The target was a DUF2442 domain-containing protein from Tistrella, or possibly one domain of it: MVMGAPLPRLAEAEPLDGRRVRLLWMSGETAIVDLAPILASRRIYAPLLGNEALFRGLRIAEWGNAIQWDGDLEISAVWLHRAQCMSCN

The starting binder was a nanobody (VHH): EVQLVESGGGLVQPGGSLRLSCAASGFTFSDYAMGWFRQAPGQEREFVALIDDLGTYSDYSDSAKGRFTISRDNAKNTVYLQMNSLKPEDTGVYFCAAVDPARYLYPQSRYEYWGQGTQVTVSS

The site combined the target's N-terminal loop, a helix carrying V78, W79, H81 and R82, and a strand carrying E74 and S76, with R42 and N65 in neighbouring loops. The binder's CDR2 lay against the N-terminal loop and the helix, CDR3 ran along the strand, and framework residues met the very start of the target chain. Numbering is sequential along each chain and follows no antibody scheme. Every structure and outcome came from comparing computer predictions of the interface, with nothing measured. Each candidate was made from the best design so far, called the parent, and all mutations were in the binder.

Candidate 1 was Y57V/D100Y/R103L. Y57 had rested on target L7, P8 and V78 and hydrogen-bonded to H81, while D100 had formed a salt bridge with target R42. R103 had touched target I44, bonded to the D72 backbone and paired with E74. Predicted binding was far weaker, and the binder could not be placed reliably. Removing salt bridges along with a large ring probably cost too much, though no single mutation could be blamed.

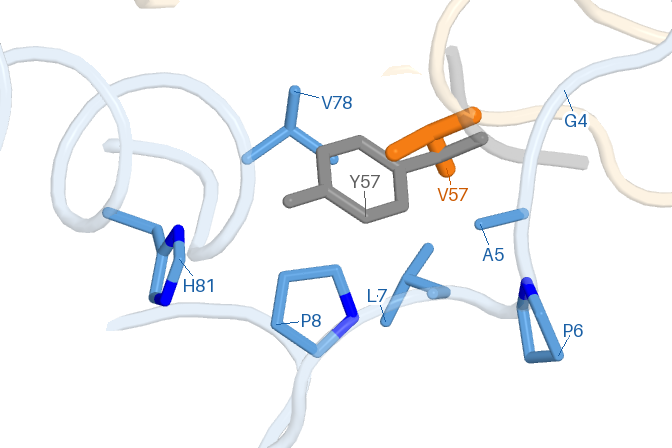
Y57V near target L7, P8, V78 and H81, with the old side chain gray, the new one orange and target residues blue. Throughout, dashed lines are the polar contacts of just the one model drawn; the discussion ignores those that don't recur across predictions.

Candidate 2, L54Y/R103H, changed the leucine lying against target R82 and the arginine reaching target I44, D72 and E74. It came out far behind in the prediction. Y54 still lay against R82, but H103 kept only a hydrogen bond to E74, and binder Y104 lost target A61. Histidine is shorter than arginine and mostly neutral, so the missing salt bridge was a plausible cause.

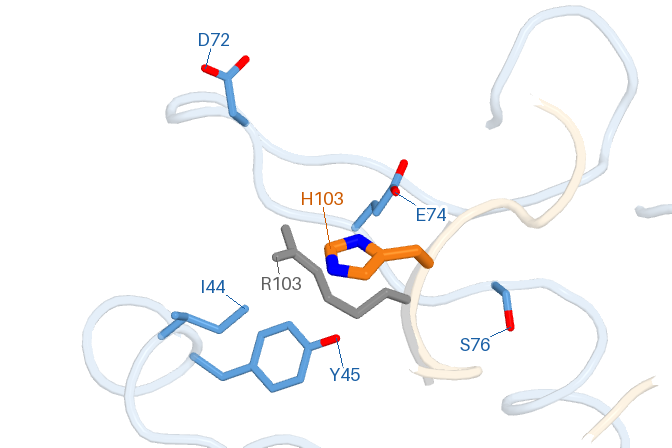
R103H beside target I44, D72 and E74.

In candidate 3, P101V/R110L, the original proline had sat on target W79 with its backbone bonded to S76, and the arginine had paired with target E74. This design was predicted to bind much worse. With no trustworthy arrangement of the complex, its contacts could not be read. Proline may have held CDR3 in shape, and leucine could not replace the arginine's charge.

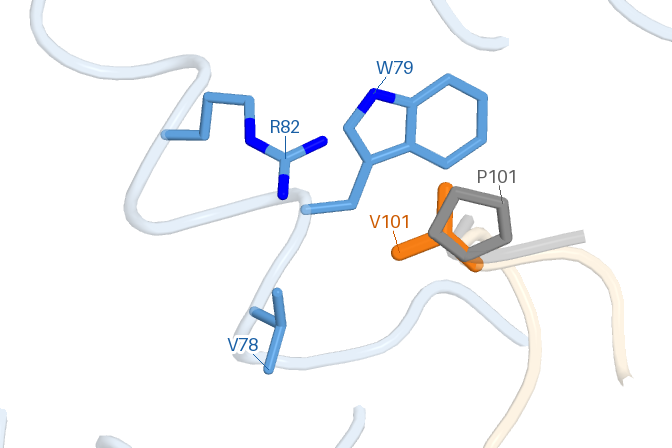
P101V beside target V78, W79 and R82.

Candidate 4 carried Y57F alone, removing the hydroxyl from a ring that touched target L7, P8 and V78 and hydrogen-bonded to H81. Predicted binding was stronger, and this became the parent. F57 kept the nonpolar contacts and also packed against target A5 and H81. Binder G55 and S58 gained hydrogen bonds to the target's N-terminal backbone, although L50 and Y106 lost target L7. The largely nonpolar pocket seemed to suit a plain ring, perhaps letting CDR2 settle differently.

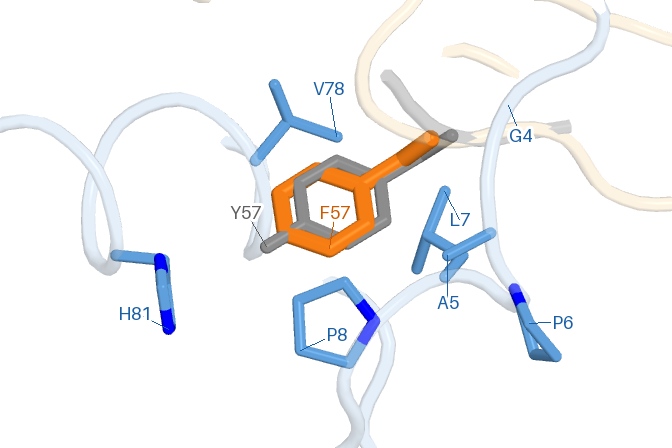
Y57F among target A5, L7, P8, V78 and H81.

Candidate 5 introduced S58A/Y104N/Y106K. S58 had hydrogen-bonded to the backbone of target M3 and G4. Y104 had covered target A61, N65, A66 and E74, and Y106 had also touched N65. The candidate came out ahead in the prediction, and all three mutations were carried forward. A58 retained backbone bonds to target A5 and L7, N104 met target N65 and A66 and bonded through its backbone to E74, and K106 stayed on N65. Binder R103 gained a salt bridge to target D72. A less bulky, more positive CDR3 may have fitted this acidic patch better, but the contributions were not separable.

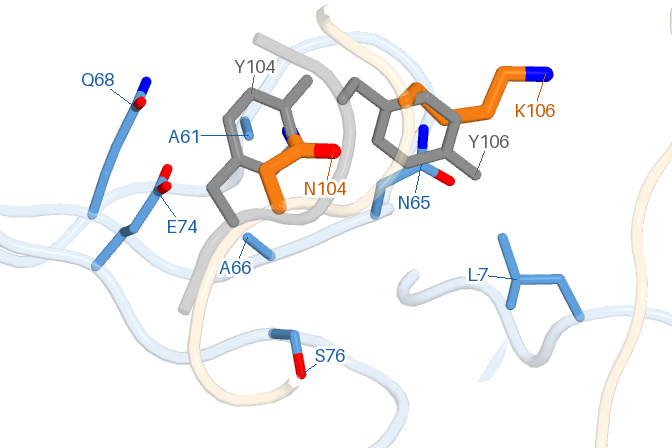
Y104N and Y106K near target L7, A61, N65, A66 and E74.

Candidate 6, F57W/A58P, altered the ring between the target's N-terminal loop and helix, and the alanine whose backbone paired with target A5 and L7. It was predicted to bind worse. W57 touched the same residues as F57, but P58 merely lay against target G4, and binder T56 also lost its bond to A5. Proline has no backbone NH to donate, making disrupted backbone pairing the likeliest explanation.

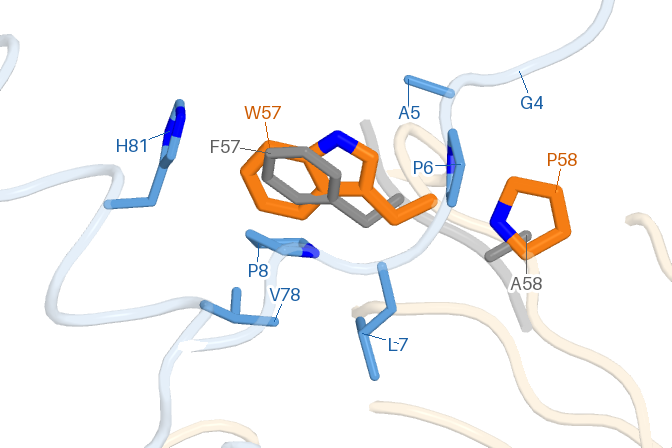
F57W and A58P near target G4, A5, L7, V78 and H81.

Candidate 7 was D52M/N104K. D52 had touched target V78 and formed a salt bridge with R82, while N104 had sat against target N65 and A66. The prediction put it far behind the parent. M52 kept V78 without the salt bridge, and K104 left N65 and hydrogen-bonded to target Q68. Binder F57 also lost target H81, and A58 its bond to target L7. Losing the charge pair may have loosened CDR2, although the lysine could have contributed.

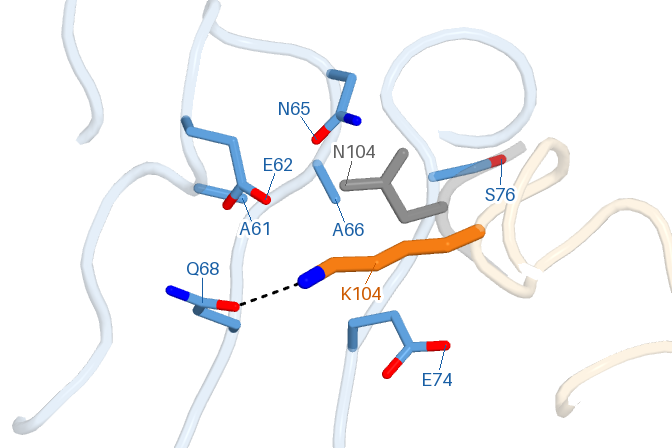
N104K among target N65, A66, Q68 and E74.

Candidate 8 made the single mutation R110V, at an arginine that formed a salt bridge with target E74. Predicted binding was weaker. Valine hardly reached E74, and binder K106 slipped off target N65. This suggested that the long, positive side chain at 110 mattered even with binder R103 available to the same glutamate.

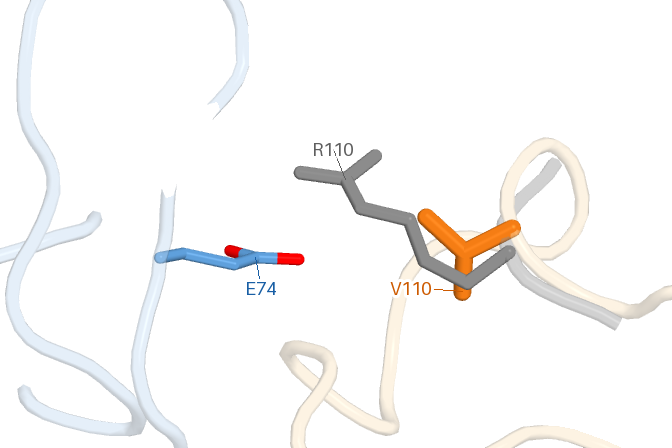
R110V opposite target E74.

Candidate 9, D52W/F57M/R110Y, replaced the charged partners of target R82 and E74 together with the ring on target L7, P8 and V78. It was predicted to bind far worse, and no dependable model of the complex emerged. Exchanging charge pairs for bulky aromatics in both loops was a reasonable suspect, without contacts to confirm it.

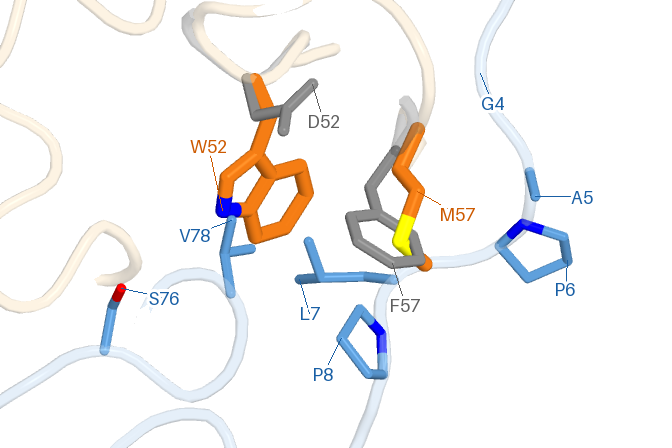
F57M and D52W laid onto the parent's pose, near target L7, P8, S76 and V78.

Candidate 10 combined L50V/F57Y/R103W. L50 had only grazed target L7, F57 had filled the pocket beside target H81, and R103 had paired with target D72 and E74. It came out behind in the prediction. V50 remained marginal, Y57 regained its hydrogen bond to H81, and W103 lay on target I44 and E74 without salt bridges. Binder R110 picked up D72, perhaps compensating in part. Both the lost charge and the restored hydroxyl probably counted against it.

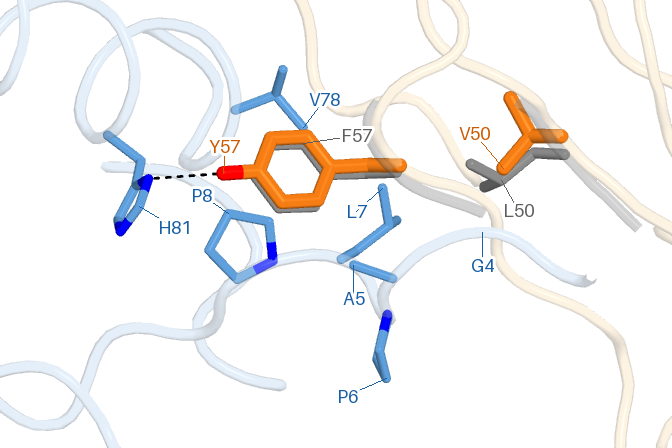
F57Y and L50V near target L7, P8, V78 and H81.

In candidate 11, I51T/D59Y/N104E, the isoleucine had scarcely met target V2, the aspartate had leaned on target L7, and the asparagine had touched target N65 and A66. Predicted binding was much weaker. T51 made no lasting contact, Y59 added target W63, and E104 hydrogen-bonded to target N65 and Q68. However, E104 also brought a negative charge close to target E74, and that repulsion may have outweighed the added contacts.

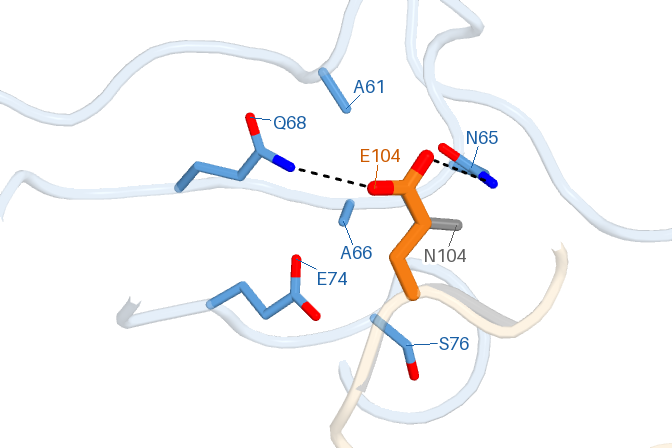
N104E near target N65, A66, Q68 and E74.

Candidate 12 carried only L54Y, at the leucine resting on target R82. Predicted binding was essentially unchanged, and the parent was kept. Tyrosine rested on R82 too, apparently gaining nothing from its size. Although the parents differed, this pointed to R103H as the more likely source of the loss in candidate 2.

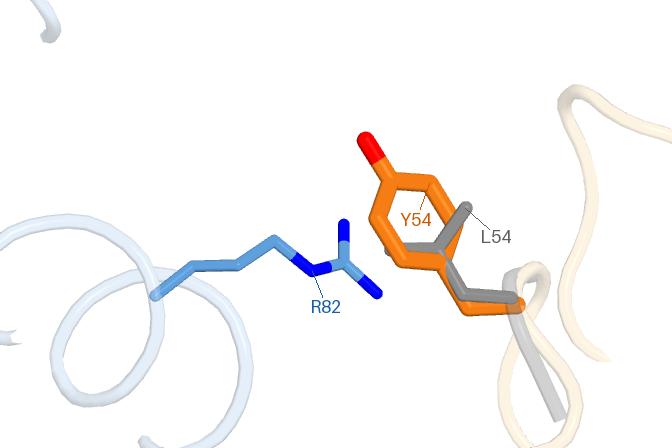
L54Y beside target R82.

Candidate 13 was L54E/F57Y/K106Y, at residues that had touched target R82, the pocket around V78, and N65, respectively. It was predicted to bind worse. E54 added a salt bridge to R82, Y57 bonded to target H81 but left A5, and Y106 reached target L7 as well as N65. Meanwhile, binder A58 and D59 lost their hold on L7. The new charge pair evidently did not make up for the other changes, of which tyrosine at 57 was already suspect.

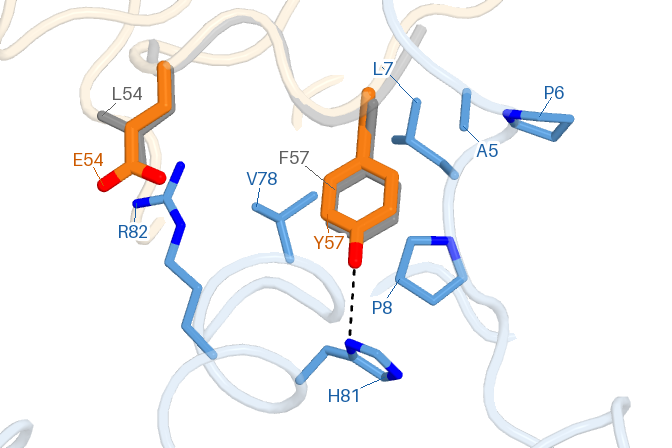
F57Y and L54E near target A5, L7, V78, H81 and R82.

Candidate 14, A58Y/A102L, enlarged two alanines. A58 had paired with the backbone of target A5 and L7, while A102 had paired with that of target S76 and touched W79. The design was predicted to bind better and became the parent. Those backbone bonds survived, Y58 added packing against target G4, and L102 reached target R42 as well as W79. Either or both may have helped by filling spare room without disturbing the backbone.

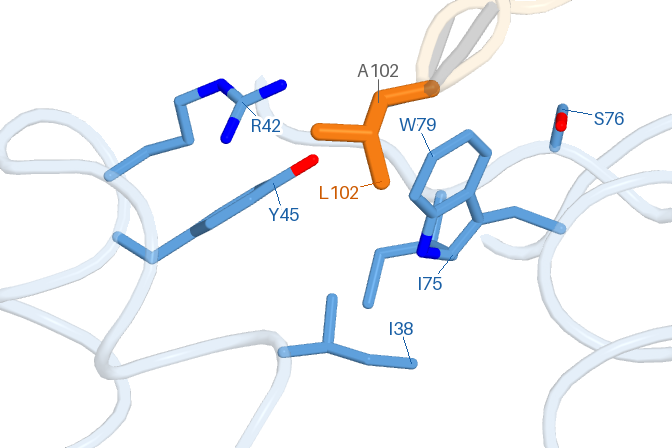
A102L among target I38, R42, S76 and W79.

Candidate 15, F57L/L102N, changed the ring spanning target A5, L7, P8, V78 and H81 and the leucine on target R42 and W79. It fell behind in the prediction. L57 no longer reached L7 or H81, and N102 lost R42 while keeping W79 and the backbone bond to target S76. Reduced nonpolar packing was a plausible cause, but could not be assigned to one position.

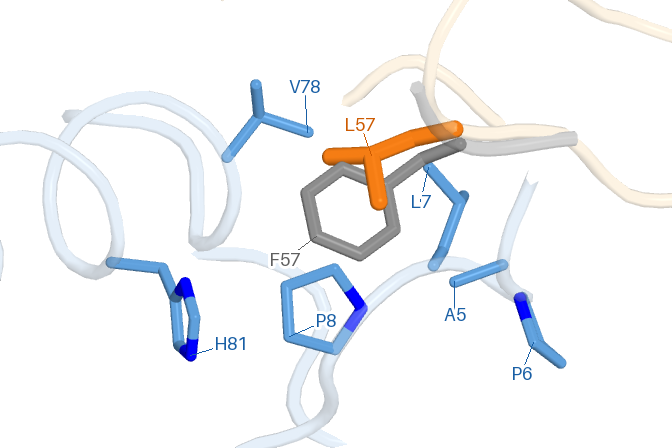
F57L near target A5, L7, P8, V78 and H81.

Candidate 16 was F57L/Y58Q/R110Y. Besides the pocket ring, it replaced the tyrosine lying along target G4, A5 and L7 and an arginine paired with target E74. Predicted binding was far weaker. L57 again missed target L7 and H81, Q58 lost the backbone bond to L7, and Y110 touched E74 without a salt bridge. The lost charge probably mattered, as with R110V, and a looser CDR2 may have added to it.

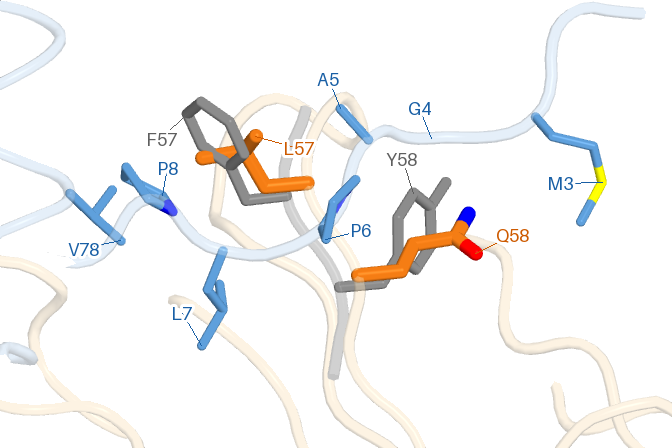
F57L and Y58Q along target G4, A5, L7, P8 and V78.

Candidate 17, D52N/D53P/D59N, removed three acidic side chains. D52 and D53 had both formed salt bridges with target R82, and D59 had touched target L7. It came out far behind in the prediction, with the binder's position left uncertain. Stripping R82 of its partners was the simplest interpretation, though proline might also have distorted CDR2.

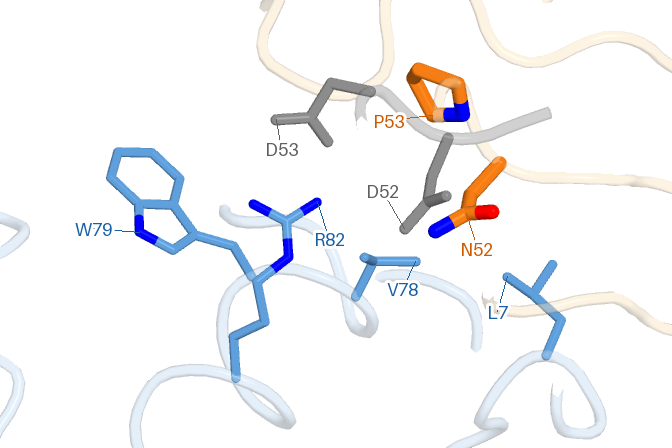
D52N and D53P near target V78, W79 and R82.

Candidate 18 applied F57V/Y58M to the ring in the target's L7, P8 and V78 pocket and its neighbour on target G4. The prediction put it about level with the parent, which was retained. V57 touched only L7, and M58 kept G4 and the backbone bond to target A5 but lost that to L7. Binder L102 gained target I38, while P101 lost target W79. The contacts did not explain this tolerance, which cautioned against treating a ring at 57 as essential.

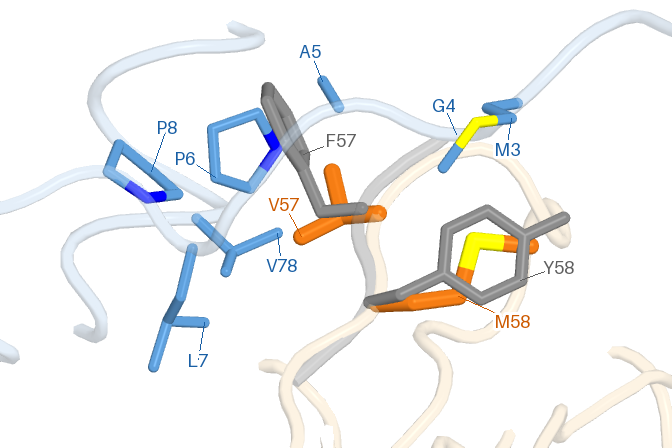
F57V and Y58M along target G4, A5, L7, P8 and V78.

Candidate 19, L102A/N104Y, restored two starting residues. L102 had packed against target R42 and W79, and N104 against target N65 and A66. It was predicted to bind much worse. A102 lost R42, and although Y104 added target A61 and a bond to the E62 backbone, binder K106 lost both target L7 and N65. The smaller residue at 102 may have left a gap while the larger one at 104 shifted the loop.

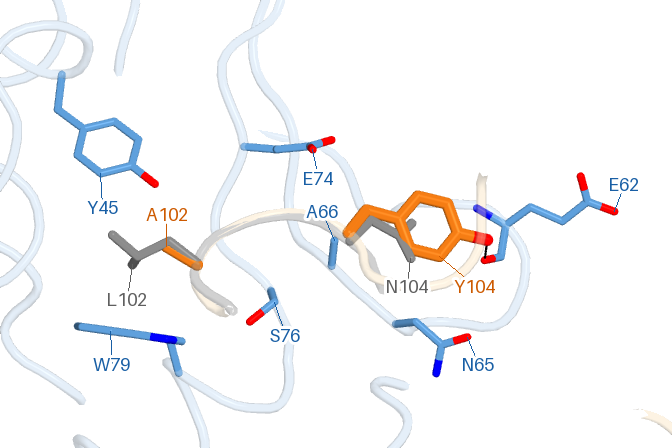
N104Y and L102A near target E62, N65, A66, S76 and W79.

The best design overall was candidate 14, which carried Y57F/S58Y/A102L/Y104N/Y106K and was predicted to bind far better than the start: EVQLVESGGGLVQPGGSLRLSCAASGFTFSDYAMGWFRQAPGQEREFVALIDDLGTFYDYSDSAKGRFTISRDNAKNTVYLQMNSLKPEDTGVYFCAAVDPLRNLKPQSRYEYWGQGTQVTVSS

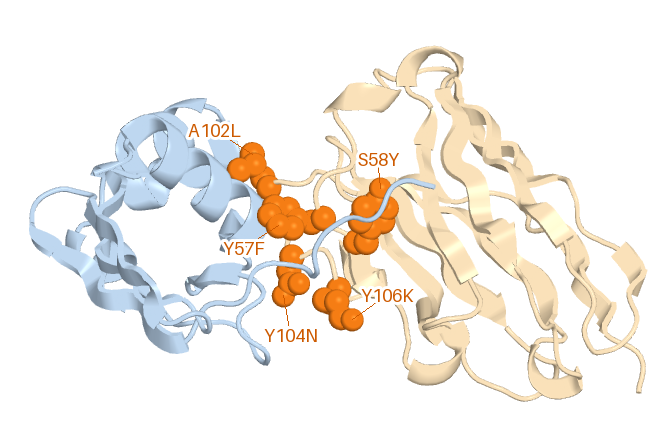
The final complex, with the target pale blue, the binder pale orange and side chains that differ from the start as orange spheres.

The predictions favored a binder that matched the target's charges with both loops. Acidic D52 and D53 faced target R82, D100 faced target R42, and R103 and R110 met target E74, with R103 also reaching D72. Every candidate that replaced one of these fell behind, although only R110 was changed alone. Between the charges, the favored designs kept backbone bonds from binder 56 and 58 to the target's N-terminal loop, and from P101 and 102 to target S76.

For packing, the predictions preferred phenylalanine to tyrosine at binder 57, though valine was tolerated alongside M58, and accepted either leucine or tyrosine at 54. They favored tyrosine at 58 with leucine at 102, and a small, neutral asparagine at 104 with lysine at 106, all on the evidence of combined mutations. On similar evidence, they argued against proline at 58, an acidic residue at 104 beside target E74, and trading the established salt bridges for hydrophobic bulk.